Engineer: The target is a DNA-binding MarR family transcriptional regulator from Sphingomonas: MSYQRTDKNLLFGREDGSVVALSAEETALARSILSKLVTSIVSLSADPAAAVRREQSAVELARSVHHARRRRSEHFGPVLFSEPAWDMLLVLFIYGNRNEERLSVTRLAEYGDAQLTTAIRWLDYLESQRLIVRQQCEVDRRKYFVELSERGRTMMVSYFESLIDTL

Our starting design is an 87-residue minibinder: SEDEEDRELARELRQKILDNAFPVFDIDWDVNELVRNADDPDSEEVRKIIAAKFFIALKHHAKVMELNAELQAVIRRLRRRARARRQ

The predicted pose of the binder on its target:
Amino acid sequence: MSYQRTDKNLLFGREDGSVVALSAEETALARSILSKLVTSIVSLSADPAAAVRREQSAVELARSVHHARRRRSEHFGPVLFSEPAWDMLLVLFIYGNRNEERLSVTRLAEYGDAQLTTAIRWLDYLESQRLIVRQQCEVDRRKYFVELSERGRTMMVSYFESLIDTL
Amino acid sequence: SEDEEDRELARELRQKILDNAFPVFDIDWDVNELVRNADDPDSEEVRKIIAAKFFIALKHHAKVMELNAELQAVIRRLRRRARARRQ
Repeated sequence: MSYQRTDKNLLFGREDGSVVALSAEETALARSILSKLVTSIVSLSADPAAAVRREQSAVELARSVHHARRRRSEHFGPVLFSEPAWDMLLVLFIYGNRNEERLSVTRLAEYGDAQLTTAIRWLDYLESQRLIVRQQCEVDRRKYFVELSERGRTMMVSYFESLIDTL
Repeated sequence: SEDEEDRELARELRQKILDNAFPVFDIDWDVNELVRNADDPDSEEVRKIIAAKFFIALKHHAKVMELNAELQAVIRRLRRRARARRQ
């Protein structure tokens, strides 16, 4: 079996650019495997305890950055240095992961120092960039909770680890 | 120095890992959106799109694993030299 060089000719594609069709059953398996590929990348570490310590260090640096941004806004006023999307990402990274309380859109608007309508527009954009997910509240369908996506979490960890490496 | 070269190589490898990891995350996201929004997610057209994306994700995932193995080798070299200097 040989592979072609074109982008449309993947592992089993033909020269004419067609793709080998999978059955419905094979497609369901492929989707399950795809989910596992994501998990394997997220869990990639030779030392899981070291990975936990690195993430904790990244979160602690993020806490310092968030604190410094609040101090700056208090000193100069919030309008001059407004970055609602960044502040919401910081808060989600610091508080919204794992065993923390779920964060509402209203709470995120407060942390982002933004009007609710502005916060919603930024959350729409962050979701379009695959950085966050929103989940409708089961009890109150008008209420949404927000979390970082796996992509968003990976980007935040990578960013803060890069800053730590330069200290 | 060898340490400076290896630290730079590790930075490059980490970036390449991310460059191949994000396509896998993005494909997983896009496939789930496709299935959620499709009128008939079991149609041949949808299945062909999923198959094409899945094999792209496999290629990127394989590259992540290869790059990570290289990264771990670089880290081990750095650790060995650090230990040798302390002895």

How does it sit?

Analyst: Two helices make the contacts. On the first, Phe22, Val24, Phe25 and Ile27 cover a patch including target Leu34, Leu37, Val38, Ile41 and Met155, while Asp26 and Asp30 pair with target Arg151 and Arg130. The second runs from target Ala21 to Leu44. All structures and binding effects here are computed, not measured.

Engineer: Binder Leu18 touches target Ser158, and binder Phe54 touches target Ala30 and Ile33. How do L18F and F54R together affect the bound state?

Analyst: It is predicted to be greatly destabilised. The pose changes, with Phe18 reaching target Val38, Ile41, Thr154, Val157 and Ser158, and Arg54 meeting target Thr27. Putting charge on a nonpolar patch may be costly, but either mutation could be responsible.

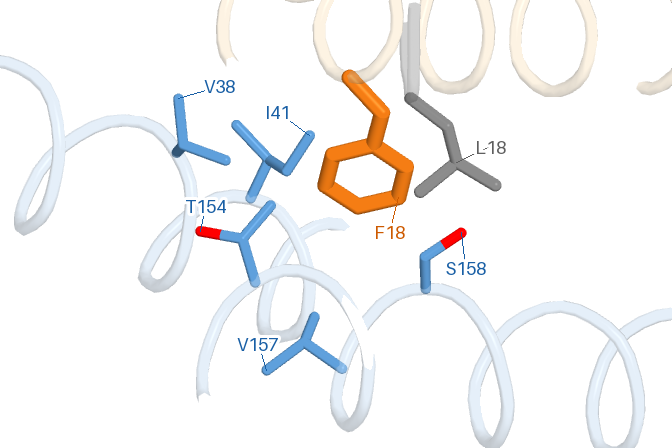
L18F with target Val38, Ile41, Thr154, Val157 and Ser158, showing the old side chain in gray, the new in orange and target residues in blue. Here and below, any dashes link polar atoms that lie close in one sampled model; the text goes by what most predictions agree on, which may be fewer bonds.

Engineer: Binder Arg47 hydrogen-bonds to the target's Leu22 backbone and touches its Ala24 and Thr27. Should I prioritize R47F?

Analyst: No particular reason; predicted binding is about unchanged. The ring lies against target Leu22, Ser23, Ala24 and Thr27, perhaps offsetting the lost hydrogen bond.

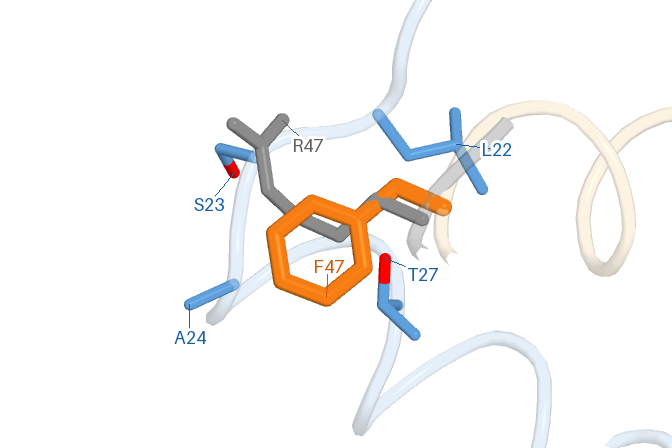
R47F with target Leu22, Ser23, Ala24 and Thr27.

Engineer: Binder His61 touches target Leu37 and Ile41 and hydrogen-bonds to its Ser40. Predict the outcome of H61A.

Analyst: Complex formation should be largely unaffected. Alanine keeps only target Leu37, and some nearby packing disappears, so the histidine's contacts appear dispensable. The starting design remains the incumbent, our best so far.

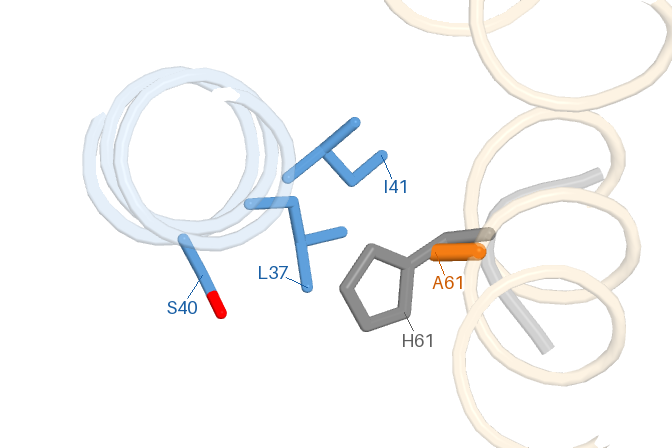
H61A with target Leu37, Ser40 and Ile41.

Engineer: Binder Phe25 contacts target Val38, Ile41, Val42, Arg151 and Thr154. Is complex formation favoured or disfavoured by F25H?

Analyst: Neither, by prediction. Histidine leaves the nonpolar residues, touches target Glu150 and Arg151, and hydrogen-bonds to target Thr154. That bond, and a new salt bridge from binder Arg14 to target Asp165, may compensate.

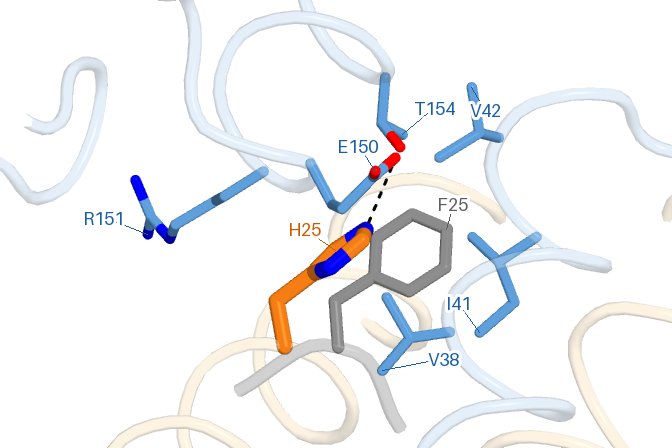
F25H with target Val38, Ile41, Val42, Glu150, Arg151 and Thr154.

Engineer: Binder Phe55 rests on target Phe12, and binder Met65 on target Leu44. Would you keep the variant with F55T and M65Q?

Analyst: Keep it; predicted binding improves, making it the incumbent. Thr55 meets target Leu10 and Leu11, while Gln65 hydrogen-bonds to target Ser40. An amide plausibly suits that hydroxyl, though neither mutation can be credited alone.

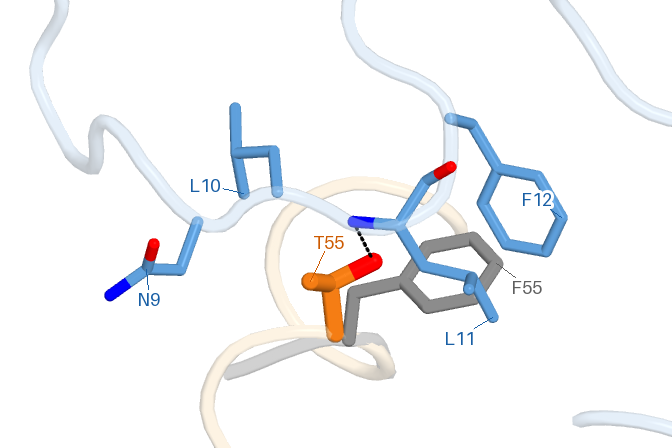
F55T with target Asn9, Leu10, Leu11 and Phe12.

Engineer: Binder Ile27 lies against target Leu34, and binder Ile56 grazes target Leu10. What do I27E and I56M do to the bound state?

Analyst: It is predicted to be severely destabilised, and no reliable placement emerges. Burying a carboxylate against leucine is a plausible cause, but the methionine may contribute.

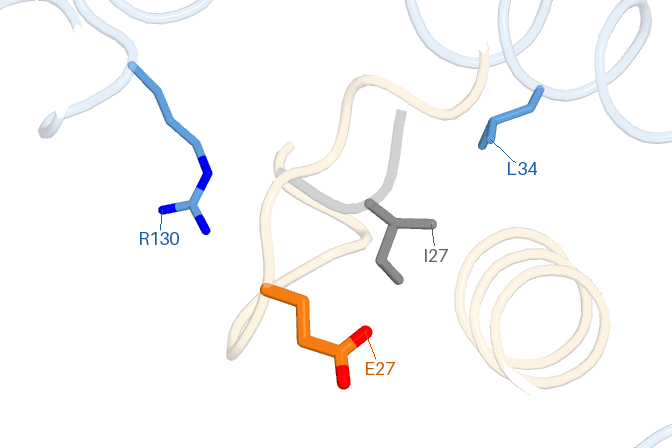
I27E, laid onto the earlier design's pose, with target Leu34 and Arg130.

Engineer: Binder Ile17 and Glu44 only brush target Leu44 and Ala21, respectively. Should I prioritize I17W with E44D?

Analyst: No particular reason; expected binding stays about level. Trp17 reaches target Ile41 and Asp44 stays peripheral, while binder Gln65 loses its bond to target Ser40. Gains and losses may cancel.

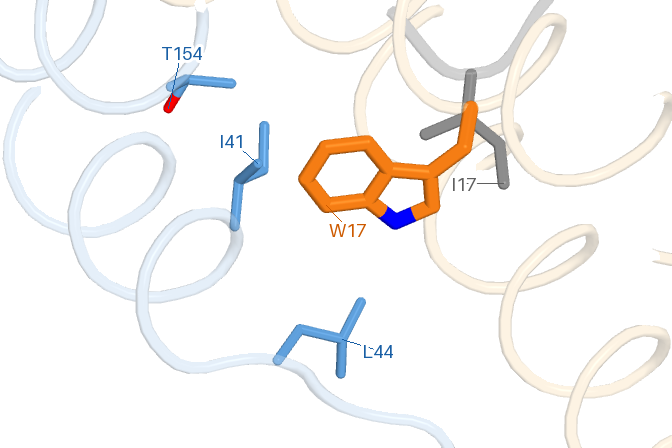
I17W with target Ile41, Leu44 and Thr154.

Engineer: In the incumbent, Phe25 touches target Val38, Ile41, Val42, Glu150, Arg151 and Thr154. Predict the outcome of F25W.

Analyst: Complex formation is predicted to be strongly disfavoured. Tryptophan keeps most of those partners but loses target Val42 and Glu150. Since histidine is tolerated, the site probably has a size limit.

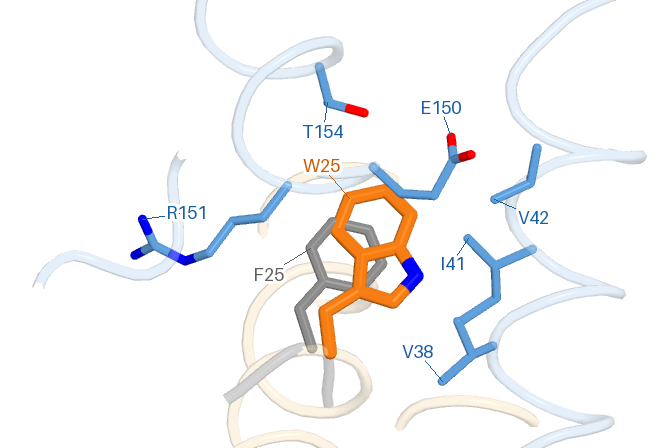
F25W with target Val38, Ile41, Val42, Glu150, Arg151 and Thr154.

Engineer: Binder Gln72 makes only glancing contact with target Ala46. Does Q72F favour or disfavour complex formation?

Analyst: It favours it in the predictions, giving a new incumbent. Phe72 and binder Leu71 settle against target Ala46, whose backbone gains a hydrogen bond from binder Asn68. A nonpolar side chain probably seats this end of the helix better.

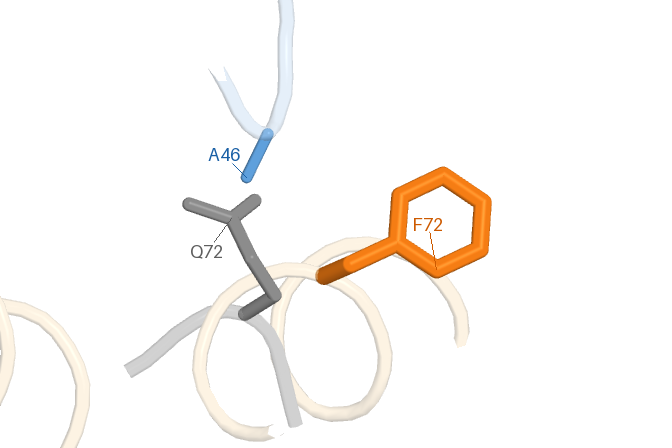
Q72F with target Ala46.

Engineer: Binder Arg14 sits near target Arg54, a like charge. Binder Asp26 touches target Arg130 and pairs with its Arg151. Keep or drop R14E with D26E?

Analyst: Drop it; predicted binding suffers badly. Both glutamates form salt bridges, Glu14 with target Arg54 and Glu26 with target Arg151, yet Glu26 leaves target Arg130, and packing against target Leu37 and Leu44 thins. Matching charges apparently cannot offset that, though which mutation is responsible is unclear.

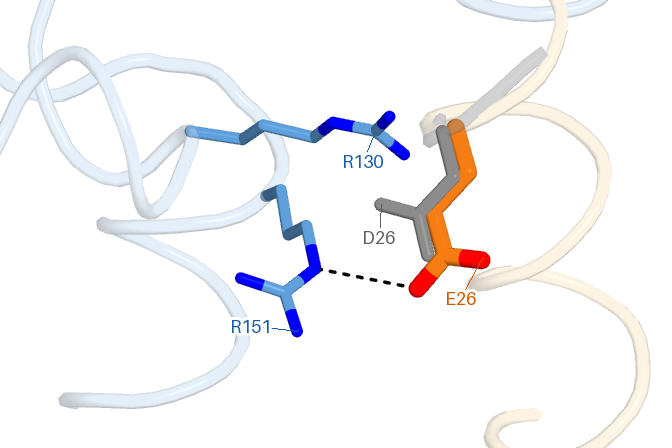
D26E with target Arg130 and Arg151.

Engineer: Binder Val24 touches target Leu37 and Ile41, and binder Gln65 touches target Leu44. How would you characterise the bound state with V24F and Q65W?

Analyst: Destabilised, according to the predictions. Phe24 adds target Leu34 and Val38, and Trp65 keeps target Leu44, but binder Ala21 and Ile27 lose their packing. The extra bulk may displace neighbours.

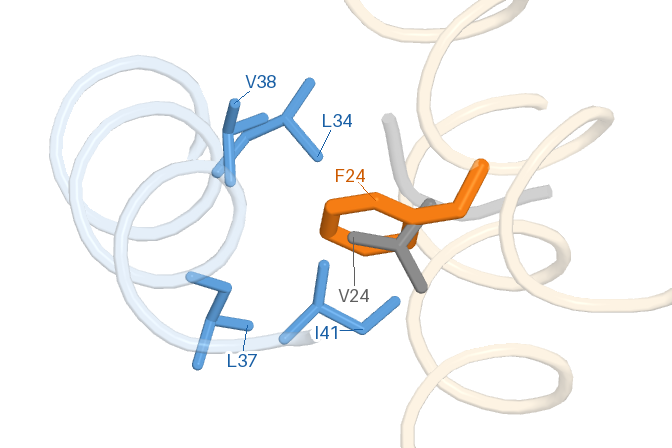
V24F with target Leu34, Leu37, Val38 and Ile41.

Engineer: Binder Val31 contacts target Arg31 and Leu34, while binder Glu33 has no steady partner. Should I prioritize V31A with E33R?

Analyst: Yes; predicted binding rises, and this becomes the incumbent. Ala31 only skims the target and Arg33 remains unpartnered. However, binder Trp29 now hydrogen-bonds to the target's Ile132 backbone, and binder Arg36 pairs with target Glu127. The benefit looks indirect and cannot be assigned to either mutation.

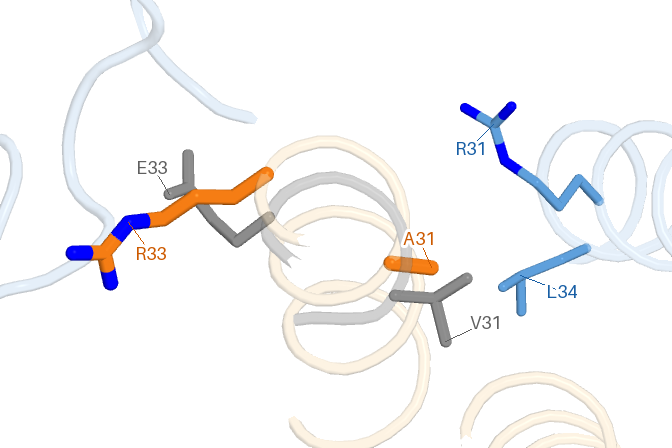
V31A and E33R with target Arg31 and Leu34.

Engineer: Binder Phe22 touches target Arg151, Thr154 and Met155, and binder Ile75 grazes target Ala46 and Asp47. Predict the outcome of F22Y with I75L.

Analyst: Complex formation should hardly change. Tyrosine keeps the same partners, suggesting room for its hydroxyl. Leu75 meets target Ala46, but binder Arg36 loses its salt bridge.

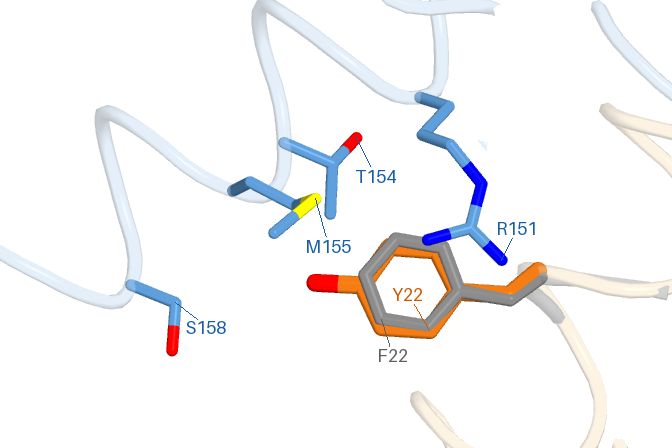
F22Y with target Arg151, Thr154, Met155 and Ser158.

Engineer: Binder Phe72 rests on target Ala46. Is complex formation favoured or disfavoured by F72I?

Analyst: Neither, as modelled, so the incumbent stands. Isoleucine keeps that contact, suggesting nonpolar character matters here more than aromaticity.

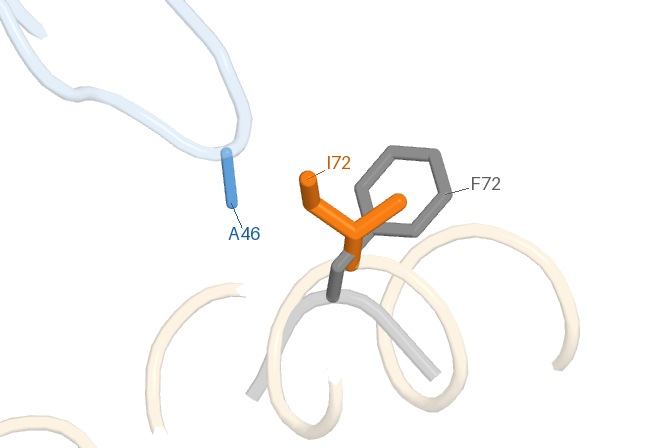
F72I with target Ala46.

Engineer: Binder Ile50 lies against target Thr27 and Arg31. Would you keep I50Y?

Analyst: Drop it; computed binding suffers. Tyrosine adds target Ala30, but binder Asn32 loses its hydrogen bond to target Arg31. The larger ring may disturb that arginine.

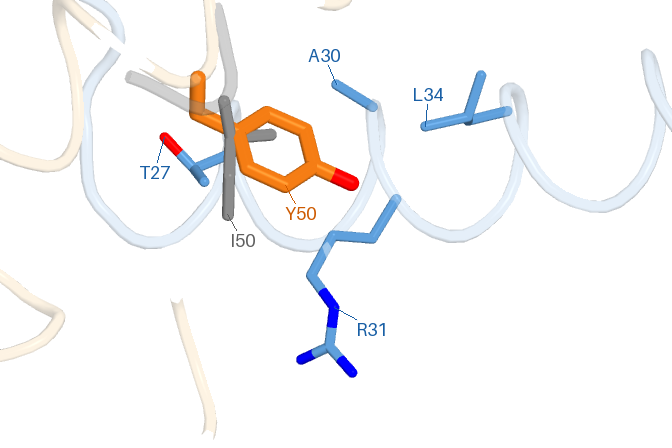
I50Y with target Thr27, Ala30, Arg31 and Leu34.

Engineer: Binder Val35 touches target Arg31, and binder His61 still engages target Leu37, Ser40 and Ile41. What is the impact of V35L with H61P on the bound state?

Analyst: It is predicted to be heavily destabilised, with no dependable docking arrangement. Since alanine is tolerated at 61, I suspect proline disrupts the helix backbone, although Leu35 may contribute.

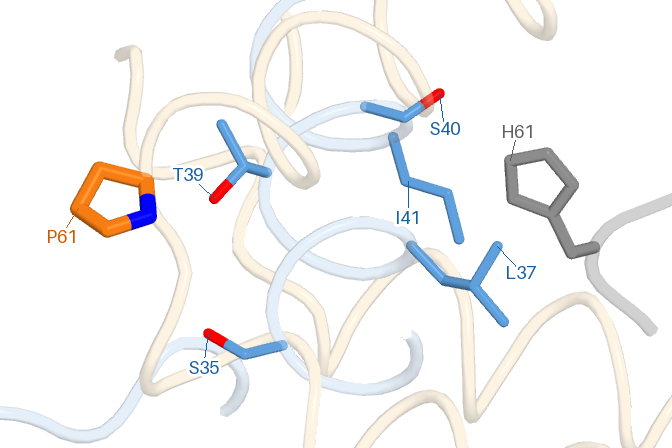
H61P, laid onto the earlier design's pose, with target Ser35, Leu37, Thr39, Ser40 and Ile41.

Engineer: Which design comes out best overall?

Analyst: The one carrying V31A, E33R, F55T, M65Q and Q72F, predicted to bind far better than the start, with a confidently modelled interface.

Its sequence is: SEDEEDRELARELRQKILDNAFPVFDIDWDANRLVRNADDPDSEEVRKIIAAKFTIALKHHAKVQELNAELFAVIRRLRRRARARRQ

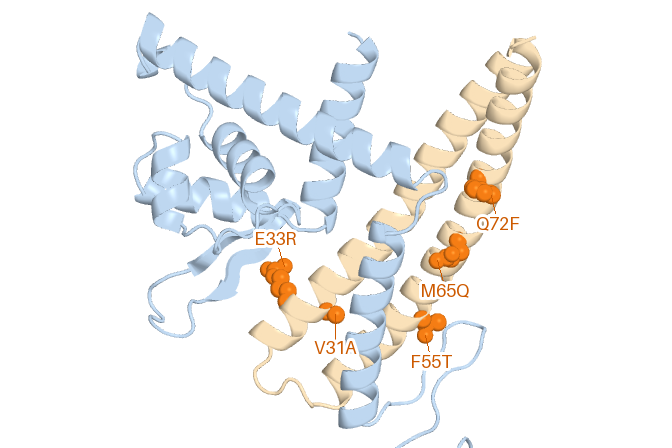
The final complex, with the target pale blue, the binder pale orange and side chains differing from the start as orange spheres.

Engineer: So what does this target want from a binder?

Analyst: The predictions favour nonpolar side chains at binder positions 24, 27, 54 and 58, covering target Ile33, Leu34, Leu37, Val38 and Ile41, with a ring at 22 and one no larger than phenylalanine at 25. Around these, the best design pairs Asp26 and Asp30 with target arginines, Arg36 with target Glu127, and Gln65 with target Ser40. Phenylalanine or isoleucine suits 72, against target Ala46, while 47 and 61 allow some latitude.

They disfavour tryptophan at 25 and tyrosine at 50. Less certainly, because these come paired with other mutations, they argue against charge at 27 or 54, glutamate at 14 and 26, bulky rings at 24 and 65, and proline within the second helix.